# Reading a nanobody's interface with CIB3

A helix-borne tyrosine, offering both an aromatic face and a hydrogen-bonding hydroxyl, marks this site on human calcium and integrin-binding family member 3 (CIB3). Every structure and binding outcome here is a model's prediction; none comes from an experiment.

Target sequence: MGNKQTVFTHEQLEAYQDCTFFTRKEIMRLFYRYQDLAPQLVPLDYTTCPDVKVPYELIGSMPELKDNPFRQRIAQVFSEDGDGHMTLDNFLDMFSVMSEMAPRDLKAYYAFKIYDFNNDDYICAWDLEQTVTKLTRGGLSAEEVSLVCEKVLDEADGDHDGRLSLEDFQNMILRAPDFLSTFHIRI

Starting nanobody: EVQLVESGGGLVQPGGSLTLSCAASGFTVSSYNMAWYRQAPGKKRELVAGIPRGGITIYMDSVKGRFTISRDNAKNSVYLQMNSLRAEDTAVYYCARNDQKHLLGLGGLHWGQGTLVTVSS

Predicted starting complex, target first:
């Protein structure tokens, strides 16, 4: 069977290659995975740039995400409207950042956004407690979580304002790489 | 009209430094994810560094510690300070703006003409 169908123009596919860490084959594979989530919503022709979102409930059920305790936050952060309902662009962006080819700085930037549960551009003590609880899957008592969080803030909070800036967080990643474990998945 | 004008490229010896500038018009650089890309002869264009709207910086691992991206909102400009230059940094360097609707910080919908950096002894 030869080439039968054009999903993207050449220019669109080049743009996706420039905007992700993926090859053309990987982009096409991810497109068909996205389309398979909602075949009645997602057209097979994207040359017209259709305005389609796949619901979070389908995104979060994917094998790459279903066992990730941050799956909802991940989908929210990468979604256009913050609600976890994802366009194709949002979907490709999410998988590109989560791939092993994405640089550590980029992963740290998105991890910070994911762990900023109240979206105030800082990781405060409350955000950190939520993060540690989820990373350990509830395996620590409240007292143990509090101790871990106190130690993290004590070591990483460079200006001692009781919260982590993005810069503080990026420096912390060098000493506590477990905070990037959210992004250890394969495509 | 959206325009990005790169400057500051040139010939430099290994170990040298250059500062690239990107003057933007038709939009406010602080409102968009901005990035520098480069394209070496015979190679695909690749991301070098990004500066998302929040102002924090992102570097590819190959340039981290040597290159610094920055933004000057008063001059509506983005800069790339390149230190400890190597022969493999030889490329045409492009300033890029990424729209909010498309993938964050990894590619541009608007590109400048580029500025050539040659690292040679």
């Amino acid at each position: 069977m030869g080439n039968k169908q054009t999903v993207f123009t050449h220019e669109q596919l080049e743009a996706y290659q420039d905007c992700t860490f993926f090859t053309r084959k990987e982009i096409m594979r991810l497109f068909y995975r996205y389309q398979d989530l909602a075949p009645q919503l997602v057209p097979l022709d994207y040359t017209t740039c259709p305005d389609v979102k796949v619901p979070y409930e389908l995104i979060g059920s994917m094998p790459e995400l279903k066992d990730n305790p941050f799956r909802q936050r991940i989908a929210q952060v990468f979604s256009e409207d913050g609600d976890g309902h994802m366009t194709l662009d949002n979907f490709l962006d999410m998988f590109s950042v989560m791939s092993e080819m994405a640089p550590r700085d980029l992963k740290a930037y998105y991890a910070f956004k994911i762990y900023d549960f109240n979206n105030d551009d800082y990781i405060c003590a409350w955000d950190l407690e939520q993060t540690v609880t989820k990373l350990t899957r509830g395996g620590l008592s409240a007292e143990e979580v509090s101790l871990v969080c106190e130690k993290v803030l004590d070591e990483a909070d460079g200006d001692h304002d009781g919260r982590l800036s993005l810069e503080d967080f990026q420096n912390m990643i060098l000493r506590a790489p477990d905070f990037l474990s959210t992004f250890h998945i394969r495509i | 009209e959206v325009q990005l004008v790169e400057s500051g490229g040139g010939l430099v010896q290994p170990g040298g430094s250059l500062t690239l500038s990107c003057a933007a018009s038709g939009f406010t650089v602080s409102s968009y994810n901005m990035a520098w890309y480069r394209q070496a002869p015979g190679k695909k264009r690749e991301l070098v560094a990004g500066i998302p709207r929040g102002g924090i910086t992102i570097y590819m691992d190959s340039v981290k510690g040597r290159f610094t991206i920055s933004r000057d909102n008063a001059k509506n400009s983005v800069y790339l300070q390149m230190n400890s230059l190597r022969a493999e940094d030889t490329a045409v360097y492009y300033c890029a703006r990424n729209d909010q609707k498309h993938l964050l910080g990894l590619g541009g919908l608007h590109w400048g003409q580029g500025t050539l950096v040659t690292v040679s002894s």

Numbering runs sequentially along each chain, without an antibody scheme. Initially, the binder's CDR2 loop rests against that tyrosine, target Tyr109, while CDR3 reaches target Cys19 and Asp93. Each design is made from, and compared with, the working design, the best so far. Swaps are always in the binder and carry forward only where stated.

## Asparagine in place of Lys101, lysine in place of Leu103

Lys101 has no steady target contact, while Leu103 leans on target Asp93. Do these swaps damage predicted binding?

They do, severely. The model cannot place the binder confidently, so contacts offer no explanation, and neither swap can be blamed alone.

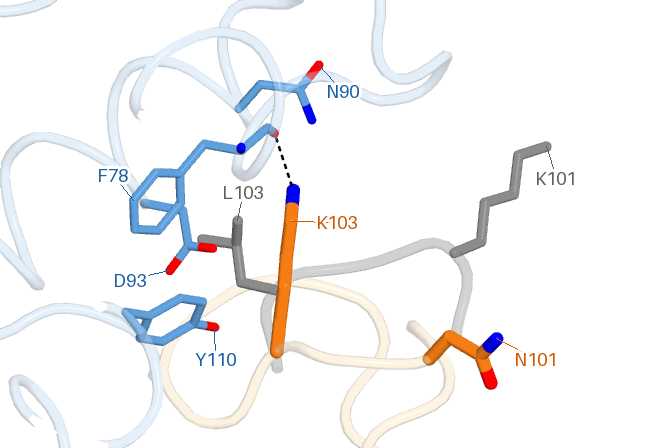
Asparagine in place of Lys101 and lysine in place of Leu103 near target Asp93 and Tyr110, with old side chains (gray) overlaid on the new pose, new ones orange and target residues blue. Only one of the repeated predictions is pictured each time, with dashes for its possible hydrogen bonds; only those that persist from model to model count as bonds in the text.

## Arginine in place of His102

His102 has no consistent partner on the target. Does arginine bring a gain in predicted affinity?

No, it is about unchanged. Arg102 forms salt bridges with target Asp89 and Asp93, but the cost of stripping water from these charges may cancel their attraction.

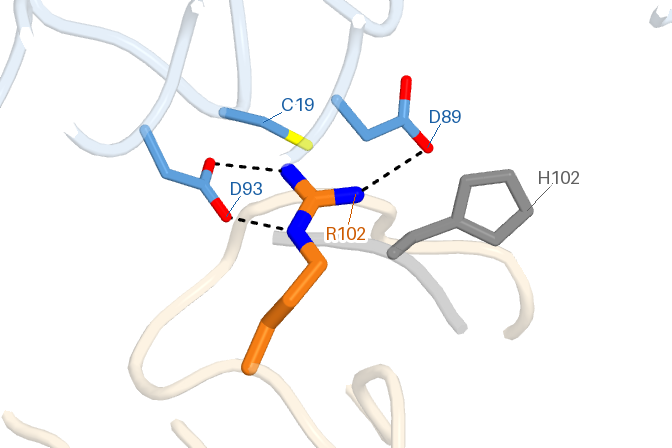
Arginine in place of His102 near target Asp89 and Asp93, with the old binder overlaid on the new pose.

## Isoleucine in place of Gly107

Gly107 grazes target Cys19. Does isoleucine help or hurt predicted binding?

It hurts, and no reliable bound arrangement emerges. The loop may need glycine's small size or flexibility, though no contacts confirm this.

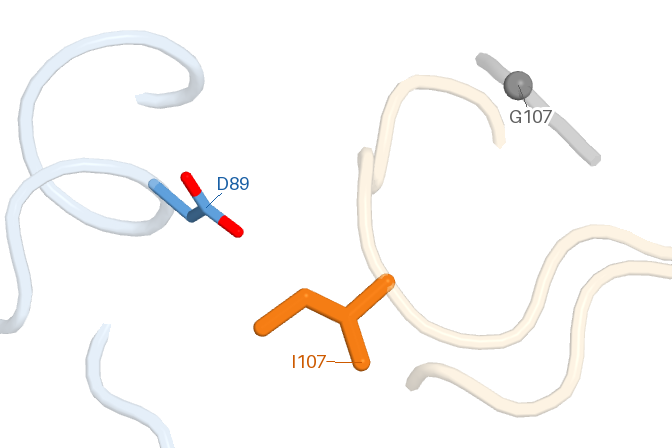
Isoleucine in place of Gly107 near target Asp89, with the old binder overlaid on the new pose.

## Leucine in place of Thr57

Thr57 only brushes target Asp105 and Gln170. Does leucine weaken modelled binding?

It does. Leu57 remains just as peripheral, while binder Ile56 loses target Tyr109 and framework contacts shift. Threonine's branched side chain may hold this strand in a better shape.

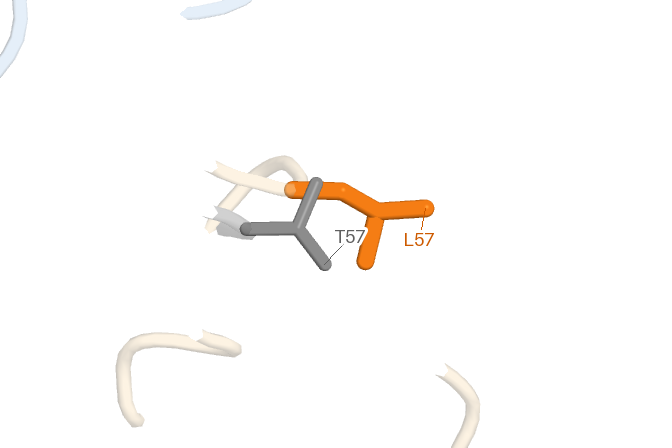
Leucine in place of Thr57, with no target residue close enough to draw.

## Glutamate in place of Gly54

Gly54 makes no lasting contact with the target. Is glutamate expected to raise affinity?

Yes, greatly, and it enters the working design. Glu54 hydrogen-bonds to target Tyr109 and forms a salt bridge with target Lys113. Its carboxylate probably pays off by reaching polar partners that glycine leaves unused.

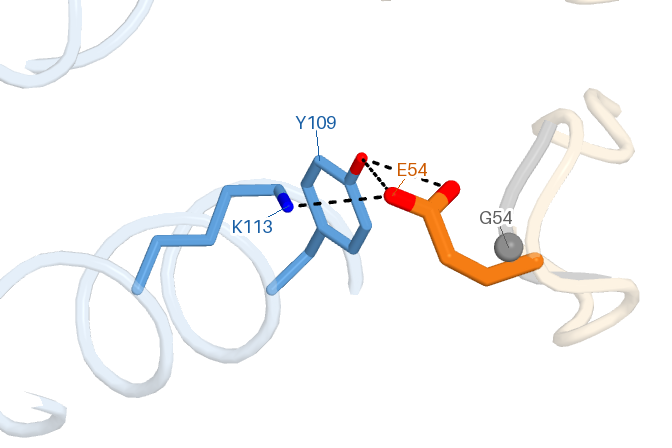
Glutamate in place of Gly54, beside target Tyr109 and Lys113.

## Valine in place of Ile58, proline in place of Leu106

Ile58 touches target Asp105, Leu106 and Tyr109. The binder's own Leu106 now meets target Tyr16, Cys19, Thr20, Asp89, Leu92 and Asp93. Does the pair help or hurt computed binding?

Neither. Val58 keeps isoleucine's partners, and Pro106 retains target Tyr16, Cys19 and Asp89, which may be the essential part of that patch.

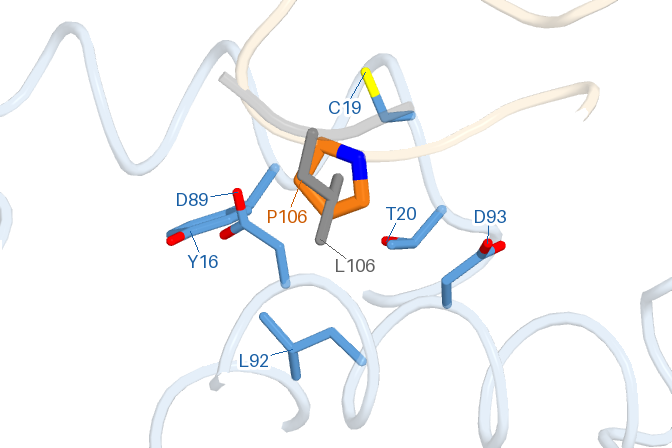
Proline in place of binder Leu106, among target Tyr16, Cys19 and Asp89.

## Arginine in place of Gly105, glutamate in place of Leu109

Gly105 skims target Cys19 and Asp93, and Leu109 rests on that cysteine. Do the swaps damage predicted binding?

They do. Arg105 makes a salt bridge with target Asp89, but Glu109 has no stable contact. Lost nonpolar packing or a stiffer loop could be responsible; the pair leaves this open.

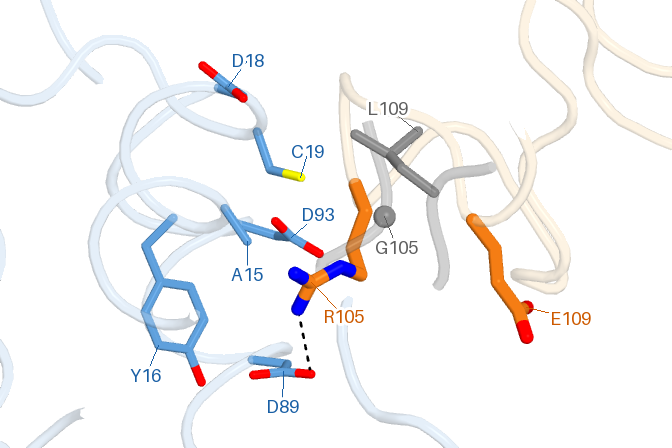
Arginine in place of Gly105 and glutamate in place of Leu109, near target Cys19, Asp89 and Asp93.

## Phenylalanine in place of Pro52, valine in place of Ile58

Pro52 lies against target Tyr109, and Ile58 against target Asp105, Leu106 and Tyr109. Is this pair a gain in predicted affinity?

Yes, and both swaps join the working design. Phe52 spans target Leu106 and Tyr109, while Val58 gives up the tyrosine. The ring plausibly covers this hydrophobic surface better, although neither swap is tested alone.

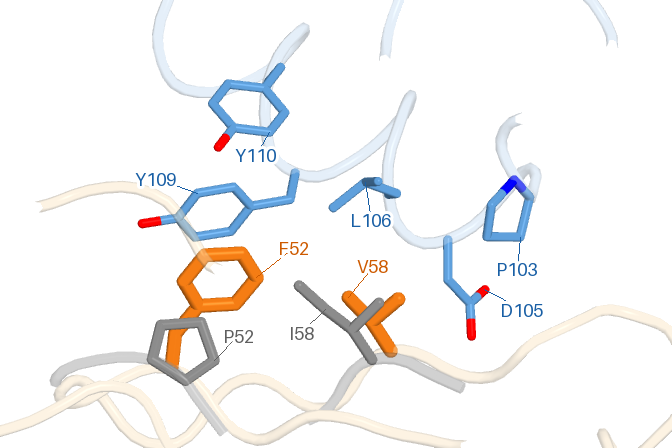
Phenylalanine in place of Pro52 and valine in place of Ile58, beside target Asp105, Leu106 and Tyr109.

## Glutamine in place of Glu54

Glu54 packs against and hydrogen-bonds to target Tyr109, and pairs with target Lys113. Does glutamine help or hurt modelled binding?

It hurts badly. Gln54 loses the salt bridge and scarcely reaches the tyrosine. Since the side chains are similar in size, negative charge is the likely difference.

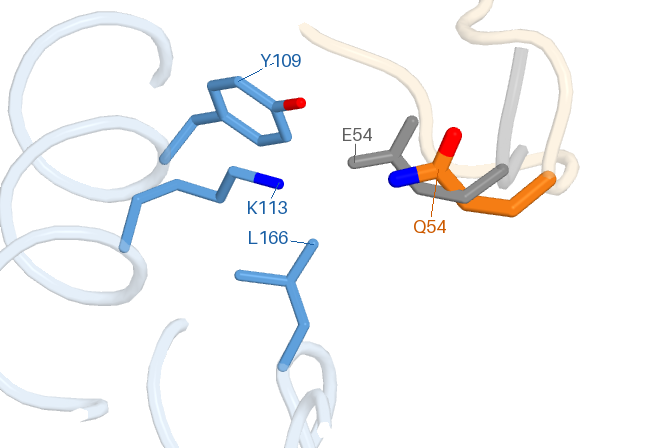
Glutamine in place of Glu54, with target Tyr109 and Lys113.

## Tyrosine in place of Lys101

Lys101 now hydrogen-bonds to the backbone of target Ser79. Does tyrosine damage predicted binding?

It does. Tyr101 packs along target Phe78, Ser79 and Glu80 and hydrogen-bonds to their backbone, but binder Leu106 loses target Cys19 and Leu92. Accommodating the ring may pull CDR3 away from better contacts.

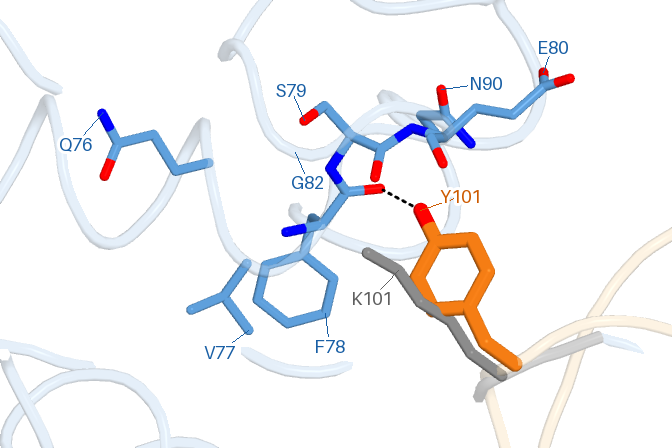
Tyrosine in place of Lys101, alongside target Phe78, Ser79 and Glu80.

## Methionine in place of Gly105

Gly105 sits just within reach of target Cys19 and Asp93. Does methionine raise computed affinity?

No, it stays about level. Met105 lies against target Asp93, a charged partner that probably offers a nonpolar chain little reward.

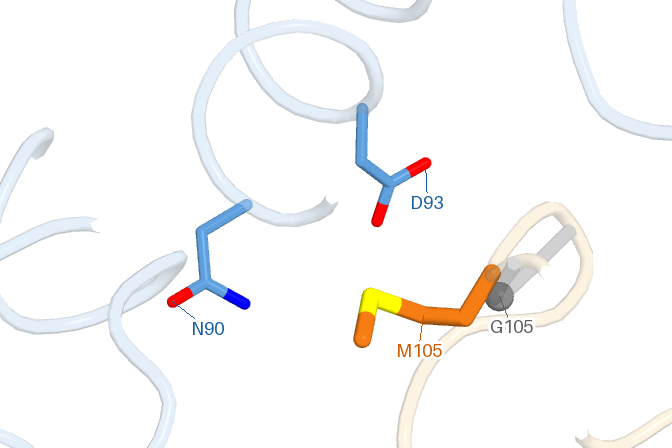
Methionine in place of Gly105, near target Asn90 and Asp93.

## Tyrosine in place of Phe52

Phe52 covers target Leu106 and Tyr109. Does adding a hydroxyl help or hurt predicted binding?

It hurts. Tyr52 keeps only target Tyr109, and binder Glu54 loses its salt bridge to target Lys113. The hydroxyl may fit this nonpolar spot poorly and displace CDR2.

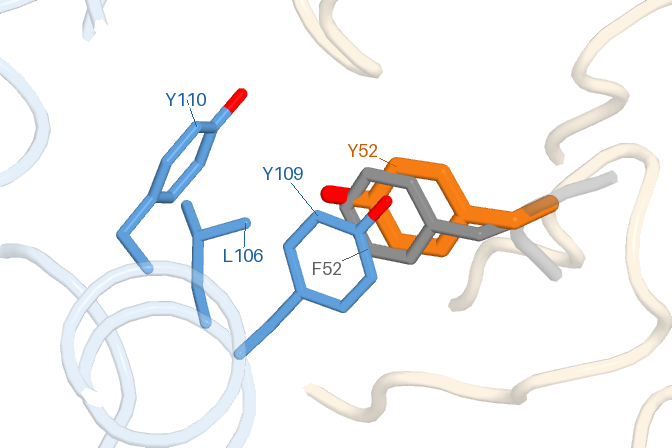
Tyrosine in place of Phe52, with target Leu106, Tyr109 and Tyr110.

## Isoleucine in place of Leu104, glutamate in place of Leu106

Leu104 contacts target Cys19 and Phe21, while binder Leu106 contacts target Tyr16, Cys19, Asp89 and Leu92. Do the swaps weaken modelled binding?

They do. Ile104 adds target Thr20, and Glu106 hydrogen-bonds to target Tyr16 but sits close to the like charge of target Asp89. Repulsion is plausible, though either swap could be responsible.

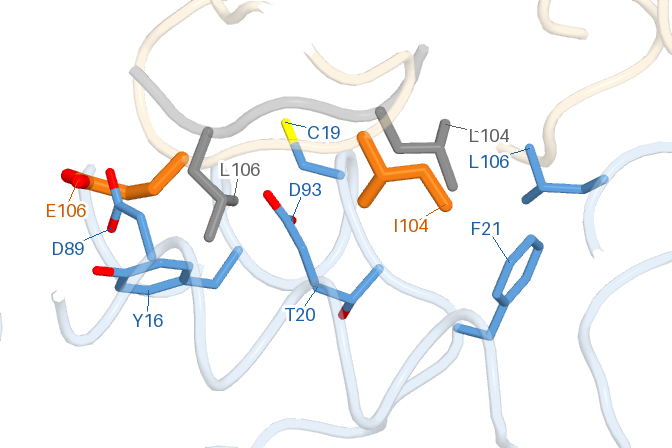
Isoleucine in place of Leu104 and glutamate in place of binder Leu106, near target Tyr16, Phe21 and Asp89.

## Isoleucine in place of Leu104

Leu104 again starts against target Cys19 and Phe21. Is isoleucine alone a gain in predicted affinity?

No, it is a loss, so the preceding result need not stem from glutamate. Ile104 keeps both partners and adds target Thr20 and Leu106, which does not explain the decline. Branching next to the backbone may strain the loop.

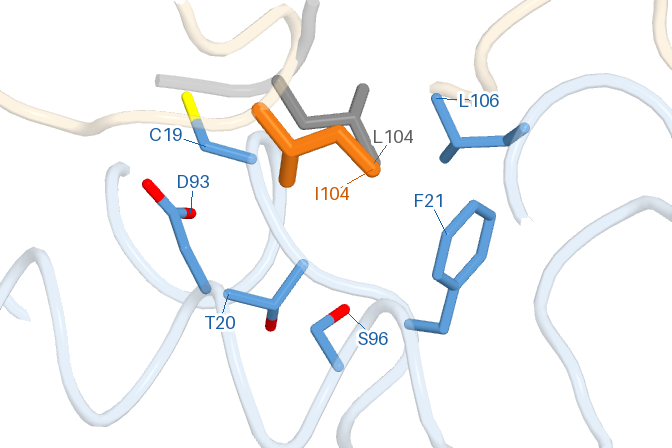
Isoleucine in place of Leu104, among target Cys19, Thr20, Phe21 and Leu106.

## Glutamine in place of Tyr59, methionine in place of Leu104

Tyr59's backbone hydrogen-bonds to target Asp105, and Leu104 touches target Cys19 and Phe21. Do these swaps help or hurt computed binding?

Neither. Gln59 loses that bond, while Met104 keeps leucine's partners and adds target Thr20. Flexible, unbranched methionine may fit more easily than isoleucine.

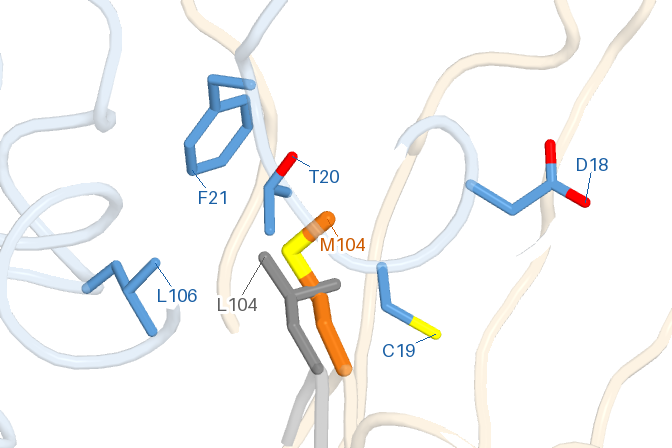
Methionine in place of Leu104, beside target Cys19, Thr20 and Phe21.

## Tyrosine in place of Ile56

Ile56 rests on target Tyr109 and Leu166. Does tyrosine damage predicted binding?

It doesn't; the prediction improves, and Tyr56 joins the working design. It keeps both partners, adds target Asp105 and Gln170, and hydrogen-bonds to that aspartate's backbone. A broad ring with a polar tip apparently outweighs the hydrogen bonds lost by binder Lys44, Thr57 and Tyr59.

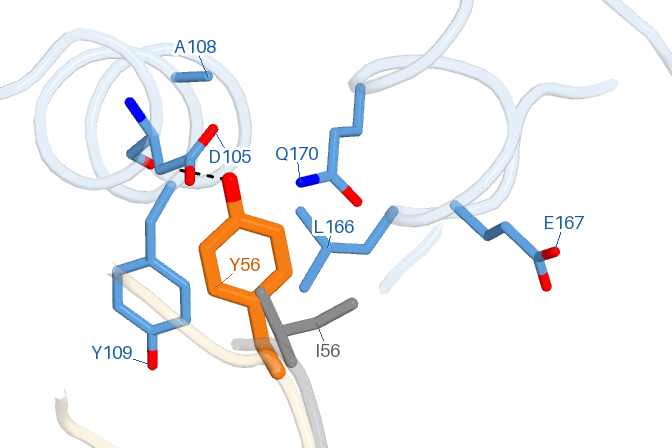
Tyrosine in place of Ile56, among target Asp105, Tyr109, Leu166 and Gln170.

## Valine in place of Tyr56, isoleucine in place of Leu106

Tyr56 spans target Asp105, Tyr109, Leu166 and Gln170, while binder Leu106 meets target Tyr16, Cys19 and Asp89. Is the pair expected to increase affinity?

No, the prediction hardly moves. Val56 keeps only target Tyr109 and Leu166, and binder Glu54 loses its salt bridge, but Ile106 adds target Thr20, Leu92 and Asp93. Gains and losses may balance.

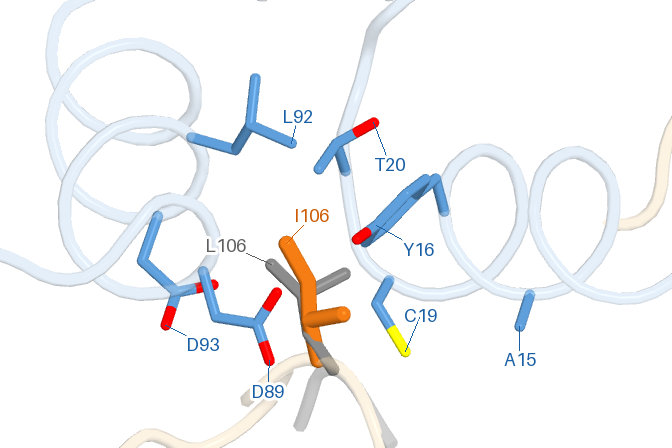
Isoleucine in place of binder Leu106, with target Tyr16, Cys19, Asp89 and Leu92.

## Phenylalanine in place of Leu104, valine in place of Leu109

Both leucines touch target Cys19, and Leu104 also meets target Phe21. Do the swaps help or hurt modelled binding?

Neither. Phe104 retains only the cysteine, which Val109 hardly reaches. A new salt bridge from binder Lys44 to target Asp18 may compensate.

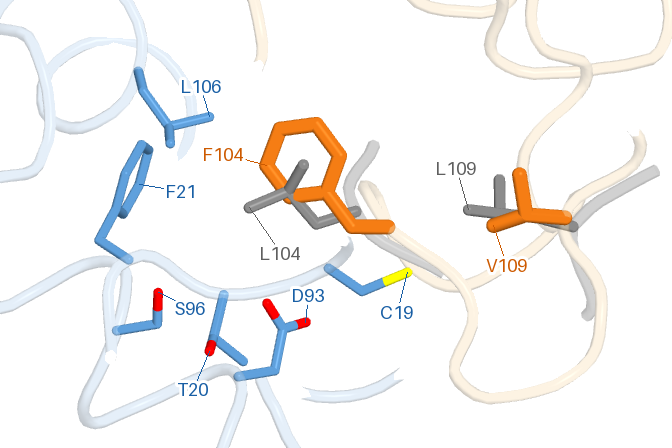
Phenylalanine in place of Leu104 and valine in place of Leu109, near target Cys19 and Phe21.

## What this target wants

The best design overall has phenylalanine in place of Pro52, glutamate in place of Gly54, tyrosine in place of Ile56 and valine in place of Ile58. Its predicted binding is far better than the starting nanobody's.

Final sequence: EVQLVESGGGLVQPGGSLTLSCAASGFTVSSYNMAWYRQAPGKKRELVAGIFREGYTVYMDSVKGRFTISRDNAKNSVYLQMNSLRAEDTAVYYCARNDQKHLLGLGGLHWGQGTLVTVSS

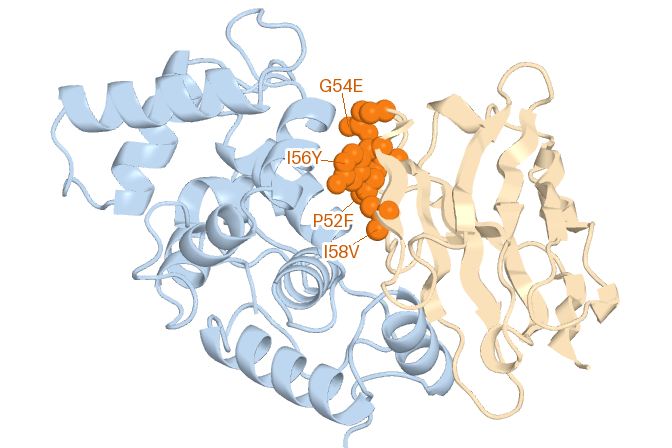
The whole final complex, with the target pale blue, the binder pale orange and side chains that differ from the start as orange spheres.

The predictions favor a CDR2 built around target Tyr109. The clearest preference is negative charge at binder position 54, near target Lys113. Phenylalanine at 52 and tyrosine at 56 supply aromatic packing, while a branched nonpolar residue suits 58.

In CDR3, they favor nonpolar side chains at binder positions 104, 106 and 109 around target Cys19. Leucine serves at each, with some latitude, alongside lysine at 101 and glycine at 107.

They discourage neutralizing binder Glu54, adding a hydroxyl at 52, leucine at 57, tyrosine at 101, and isoleucine at 104 or 107. Charged replacements for the CDR3 leucines also fare poorly, though these appear only in paired swaps. Extra contacts alone are no reason to expect tighter binding.